Client: Which surface of the target, a YlbF family regulator, does this 89-residue minibinder cover?

Target: MEKYEFIVEKARELARMIENNEITVRYRESVEKMKHDAVAQRLLAELVRIGGELNNISGTDAEMTTGKAELEMLKNEFDNNIIVKDHILAQKEYLDMIKMVQERIKNPEM

Starting binder: DEEEEEAEEALEAILEMAESSPDDEVDWDEVESILEKVLAFPPLSSRMLEKFLIILMMMFLKKLRKKNDEESEEEFEERIKKVLSLEEE

Here is the predicted structure of the unmutated complex.
């Protein structure tokens, strides 16, 4: 077996183990929940729209303060959404797993 | 989406360059930087994860081989096997 083919074979085996892991499954489910949650998607759309409007507005200080306050309220509502919170946690666990795999490849004695 | 496709294209380009270029001409430190940027766009599709792991293993093994020029081919393969077999979930 060629050295390159050996590496490819082992990488595919490891990728399959990662893909079947409960952490990965929960993370992919959280992504689908986010995509199909109307509240989370609406909050995202509002955050993008208002953030863009604030960048393009040359209004009074009061108008800028009101817009920033509204943006902060929306950010807080988005961050407190249970679907969003579950997604952020699942994402962190997934990335921690990937980093652990990366460290094991780098330092095999770990 | 478009960012995920760009990341996958970047990974594929790295794989093609490593396959067709001499090992000495590949800047593995720059490749490592690109891999870290790919992790900023989770979740990784199965294709991206596979490519990411192949590149990571190639990069690491080539860095080690560069530092240990007198390592035998058999010793090199044993280190690869130990690294891969320690990744159990």
């Amino acid at each position: 077996m060629e050295k390159y083919e050996f590496i490819v074979e082992k990488a595919r085996e490891l990728a399959r183990m990662i893909e079947n892991n409960e952490i990965t499954v929960r993370y992919r489910e959280s992504v689908e929940k986010m995509k199909h949650d109307a509240v989370a998607q609406r909050l995202l759309a509002e955050l993008v729209r208002i953030g863009g409007e604030l960048n393009n507005i040359s209004g009074t200080d009061a108008e800028m303060t009101t817009g920033k306050a509204e943006l902060e309220m929306l950010k807080n509502e988005f961050d407190n959404n249970i679907i969003v919170k579950d997604h952020i946690l699942a994402q962190k666990e997934y990335l921690d797993m990937i980093k652990m795999v990366q460290e094991r490849i780098k330092n095999p004695e770990m | 989406d478009e960012e995920e496709e760009e990341a996958e294209e970047a990974l594929e380009a790295i794989l093609e360059m490593a396959e067709s270029s001499p090992d000495d001409e590949v800047d593995w430190d720059e490749v490592e930087s690109i891999l870290e940027k790919v992790l900023a766009f989770p979740p990784l599709s199965s294709r991206m994860l596979e490519k990411f792991l192949i590149i990571l293993m190639m990069m690491f093994l080539k860095k080690l081989r560069k530092k240990n020029d007198e390592e035998s081919e058999e010793e090199f393969e044993e280190r690869i096997k130990k690294v891969l077999s320690l990744e159990e979930e």

Consultant: Mainly the helices near the target's two ends. Binder helices 3 and 4 lie against them, and a binder loop reaches target Y27 and R28. Every structure and outcome here is a computed prediction, with nothing measured.

Client: Binder E77, in helix 4, only grazes target K3. What does E77I do?

Consultant: The predicted effect is neutral. Isoleucine meets target F6, but binder I80 loses that contact, perhaps an even trade.

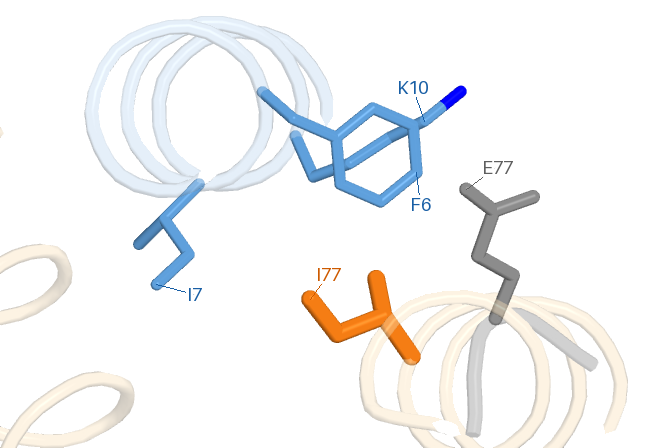
E77I with target F6, I7 and K10; in close-ups, old side chains are gray, new ones orange and target residues blue. Dashes in these pictures mark polar contacts in a single prediction; the text counts only contacts that most of the models share.

Client: And E19D, where binder helix 1 rests on target Y4?

Consultant: It ranks about level. The shorter acid leaves Y4 and just brushes target M1, suggesting the original contact matters little.

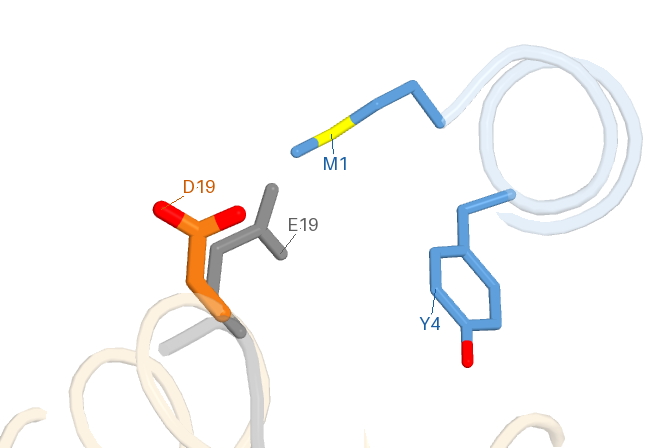
E19D with target M1 and Y4.

Client: Binder L84, in helix 4, lies against target K10. How about L84Q?

Consultant: The ranking holds. Glutamine contacts target M17 instead, so a flexible polar residue seems tolerable.

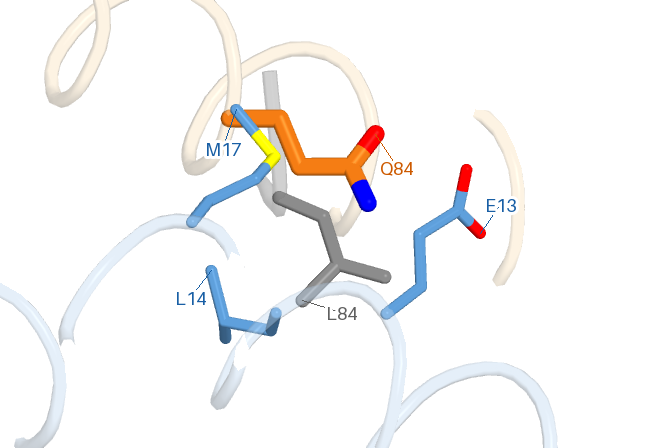
L84Q with target E13, L14 and M17.

Client: What about L86V, at binder helix 4's contact with target P108?

Consultant: No real change is predicted. Valine settles against target R104, apparently exchanging one contact for another.

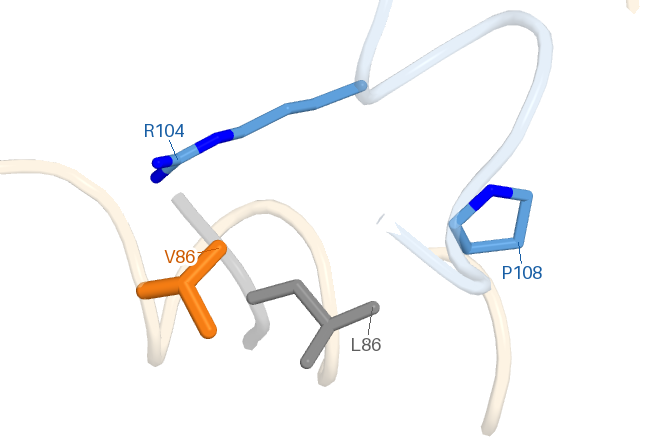
L86V with target R104 and P108.

Client: Binder loop residue E88 skims target M17. Does E88D matter?

Consultant: It ranks much the same. Aspartate is just as loosely engaged, now near target N21.

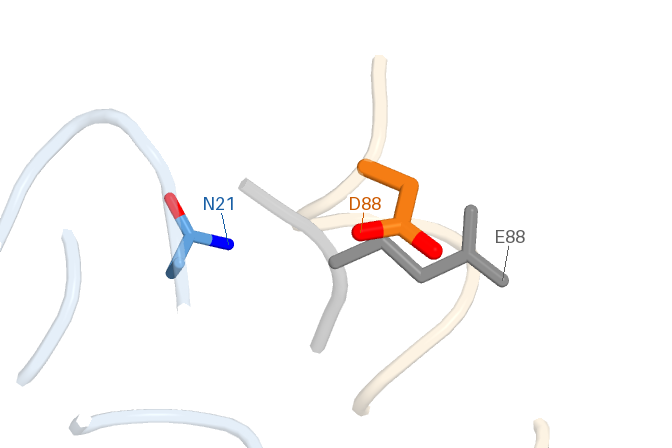
E88D with target N21.

Client: In binder helix 3, F60 leans on target K106. What happens with F60P?

Consultant: The effect is predicted to be neutral. Proline touches target I105. It usually strains a helix, and the contacts don't explain why it is tolerated.

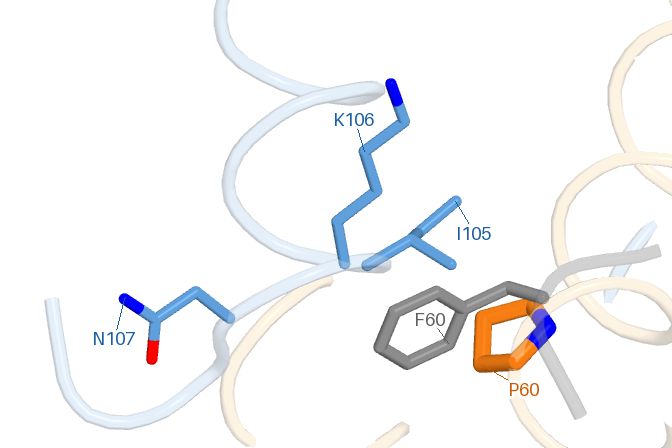
F60P with target I105, K106 and N107.

Client: And E88K, reversing the binder's charge near target M17?

Consultant: This variant ties with the start. Lysine finds no lasting partner, so charge here seems unimportant.

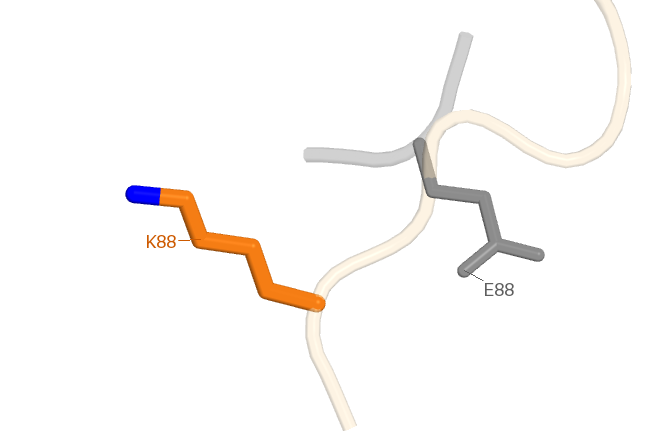
E88K, with no target residue close enough to draw.

Client: Binder loop residue L44 hydrogen-bonds through its backbone to target R28. What of L44M?

Consultant: The rank stays put. Methionine keeps that bond, as expected of a backbone interaction.

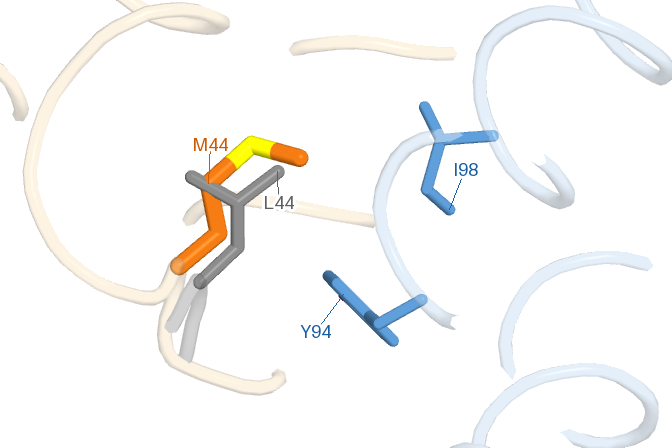
L44M with target Y94 and I98.

Client: Binder E87, in helix 4, touches target L14 and R104. How does E87D fare?

Consultant: About equally. Aspartate forms a salt bridge with R104 but gives up L14, which may cancel any gain.

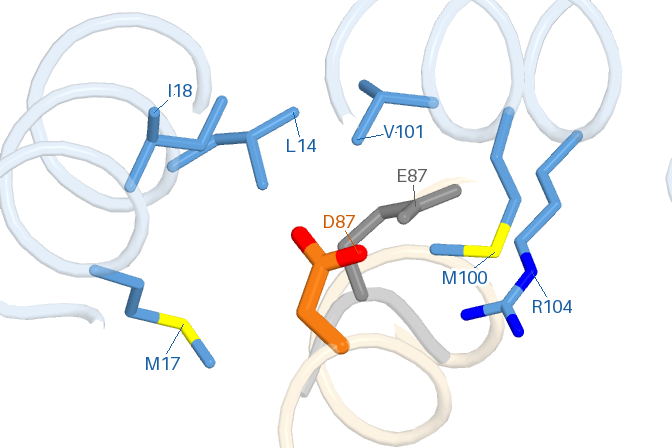
E87D with target L14, V101 and R104.

Client: What if F60D replaces the binder's ring against target K106?

Consultant: The predicted effect is neutral. Aspartate hardly reaches target I105 and K106, implying the ring contributes little.

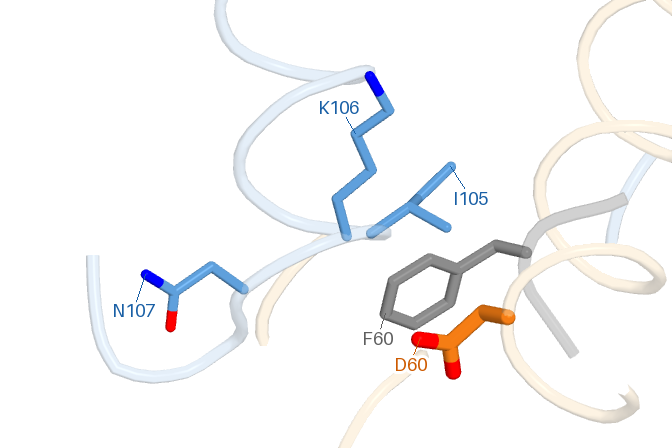
F60D with target I105, K106 and N107.

Client: Binder K81, in helix 4, sits against target F6. What does K81E do?

Consultant: It ranks higher and becomes the current lead. Glutamate lies along target K10 and forms a salt bridge with it, so replacing a like charge with an opposite one probably helps. The binder loop also gains backbone hydrogen bonds to target Y27 and Y94, though each appears in a neutral variant too.

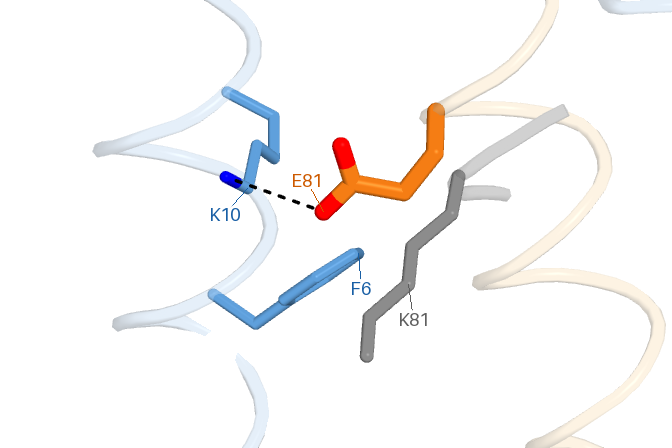
K81E with target F6 and K10.

Client: Binder L56, in helix 3, nestles against target Q102 and I105. And L56S?

Consultant: The predicted effect is negative, so leucine stays. Serine scarcely reaches either residue, and is probably too small and polar to cover the nonpolar I105.

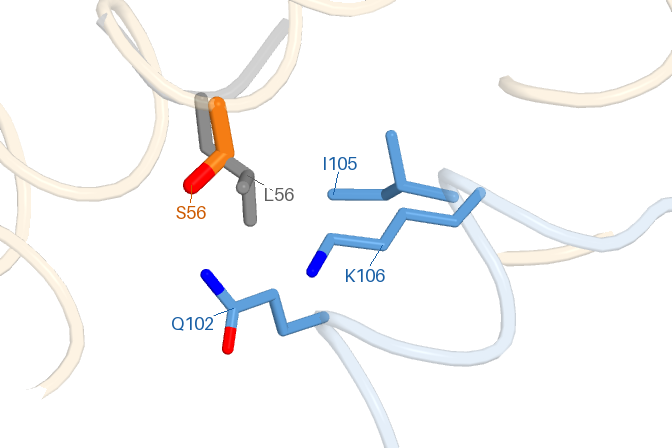
L56S with target Q102, I105 and K106.

Client: On the same binder helix, L53 contacts target A11, L14 and A15. How about L53F?

Consultant: This variant ranks higher and takes over as the current lead, keeping K81E. The ring touches target A11 and L14 and extends to I18, V101 and I105. It likely fills a hydrophobic space between the two target helices that leucine only partly occupies.

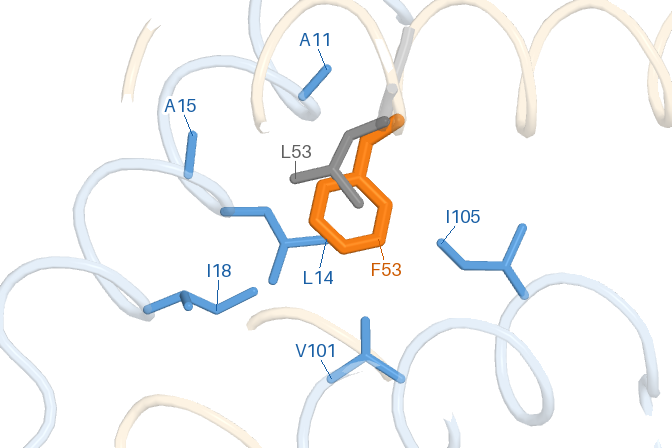
L53F with target A11, L14, I18, V101 and I105.

Client: Binder A40, in helix 2, has no consistent target contact. What comes of A40L?

Consultant: It ranks alongside the current lead. Leucine finds no partner either, so the added bulk seems unused.

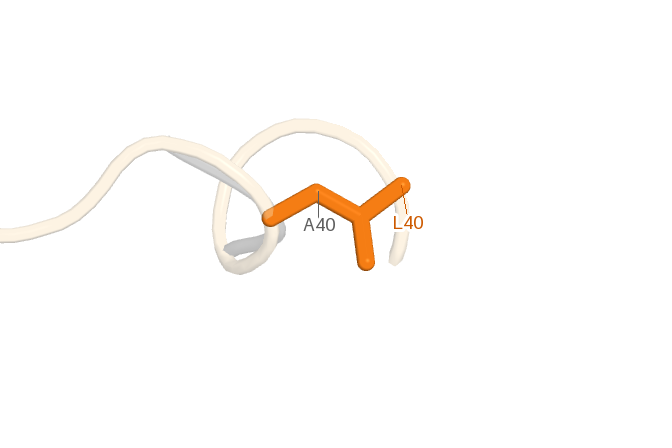
A40L, with no target residue close enough to draw.

Client: And S45N, where the binder loop brushes target R28?

Consultant: No shift in rank is predicted. Asparagine makes similarly faint contact, with target E19.

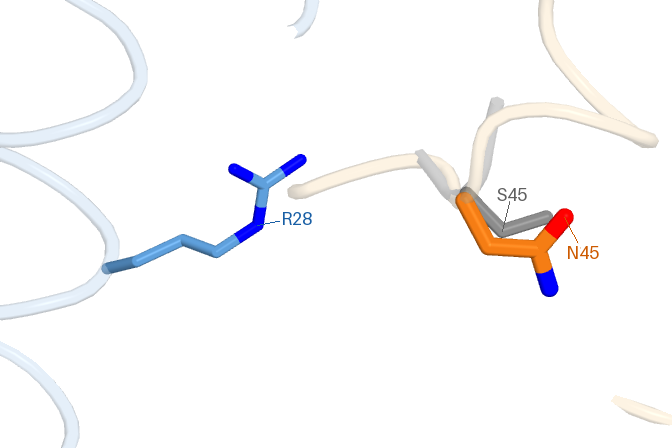
S45N with target R28.

Client: In the current lead, binder L84 touches target K10, E13 and M17. What about L84H?

Consultant: It ranks lower and is dropped. Histidine touches the same residues, so the contacts alone don't explain it. Since glutamine is tolerated in the starting binder, the rigid ring's shape is a likelier cause than polarity alone.

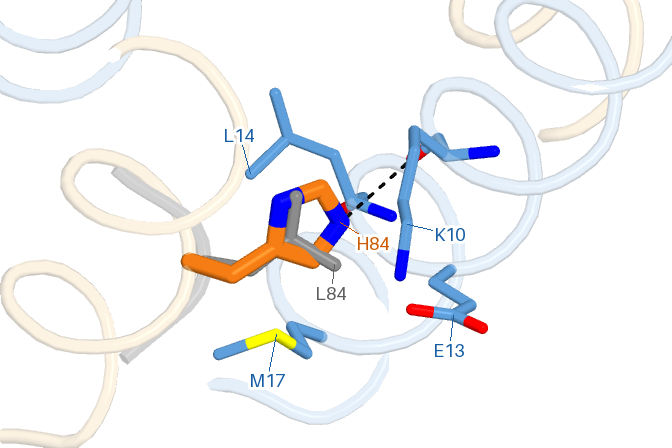
L84H with target K10, E13, L14 and M17.

Client: Binder F60 still rests on target K106. How does F60R compare?

Consultant: The predicted effect is positive, and the edit joins the current lead. Arginine reaches target P108, while binder F52 gains contact with target I98 and binder L56 with target K106. No salt bridge from the arginine accounts for it. Its reach may matter, as the shorter proline and aspartate are neutral, although those variants use the starting binder.

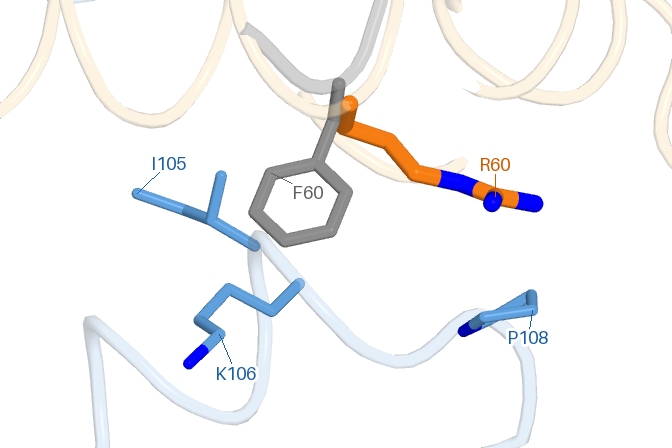
F60R with target I105, K106 and P108.

Client: Binder E87 now touches target L14 and V101 and forms a salt bridge with R104. What does E87Y do?

Consultant: It ranks higher and is carried forward. Tyrosine lies against target I18, M97 and V101 and hydrogen-bonds to R104. It plausibly covers more hydrophobic surface than either acid while keeping a polar link to the arginine.

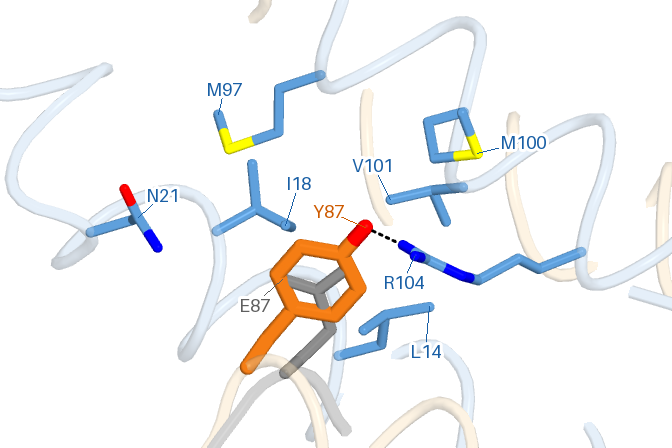
E87Y with target I18, M97, V101 and R104.

Client: Which design is best overall?

Consultant: The one carrying L53F/F60R/K81E/E87Y. It ranks far higher than the start, and its interface is predicted with confidence.

Final binder: DEEEEEAEEALEAILEMAESSPDDEVDWDEVESILEKVLAFPPLSSRMLEKFFIILMMMRLKKLRKKNDEESEEEFEERIEKVLSLYEE

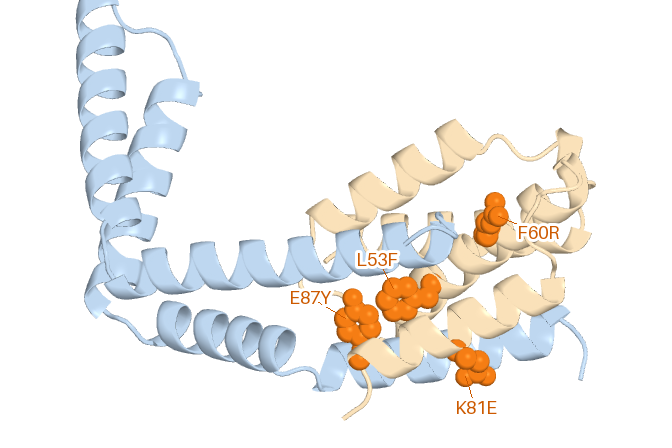
The final complex, with the target pale blue, the binder pale orange and side chains that differ from the start as orange spheres.

Client: So what does this target want from a binder?

Consultant: The predictions favor aromatic side chains on the hydrophobic surface around target I18 and V101: phenylalanine at binder position 53, and tyrosine at 87, where it can also bond to target R104. They favor an acid at binder 81, facing target K10, and arginine at 60, reaching target P108.

Binder L56 and L84 are best kept, avoiding serine at 56 and histidine at 84. Binder I54, M57 and M58 cover the target's first helix, and P42, P43 and L44 hold the region around target Y27, R28 and Y94, though of these only L44 is varied. The edits at binder positions 19, 40, 45 and 88, on or beyond the interface's rim, offer no predicted gain.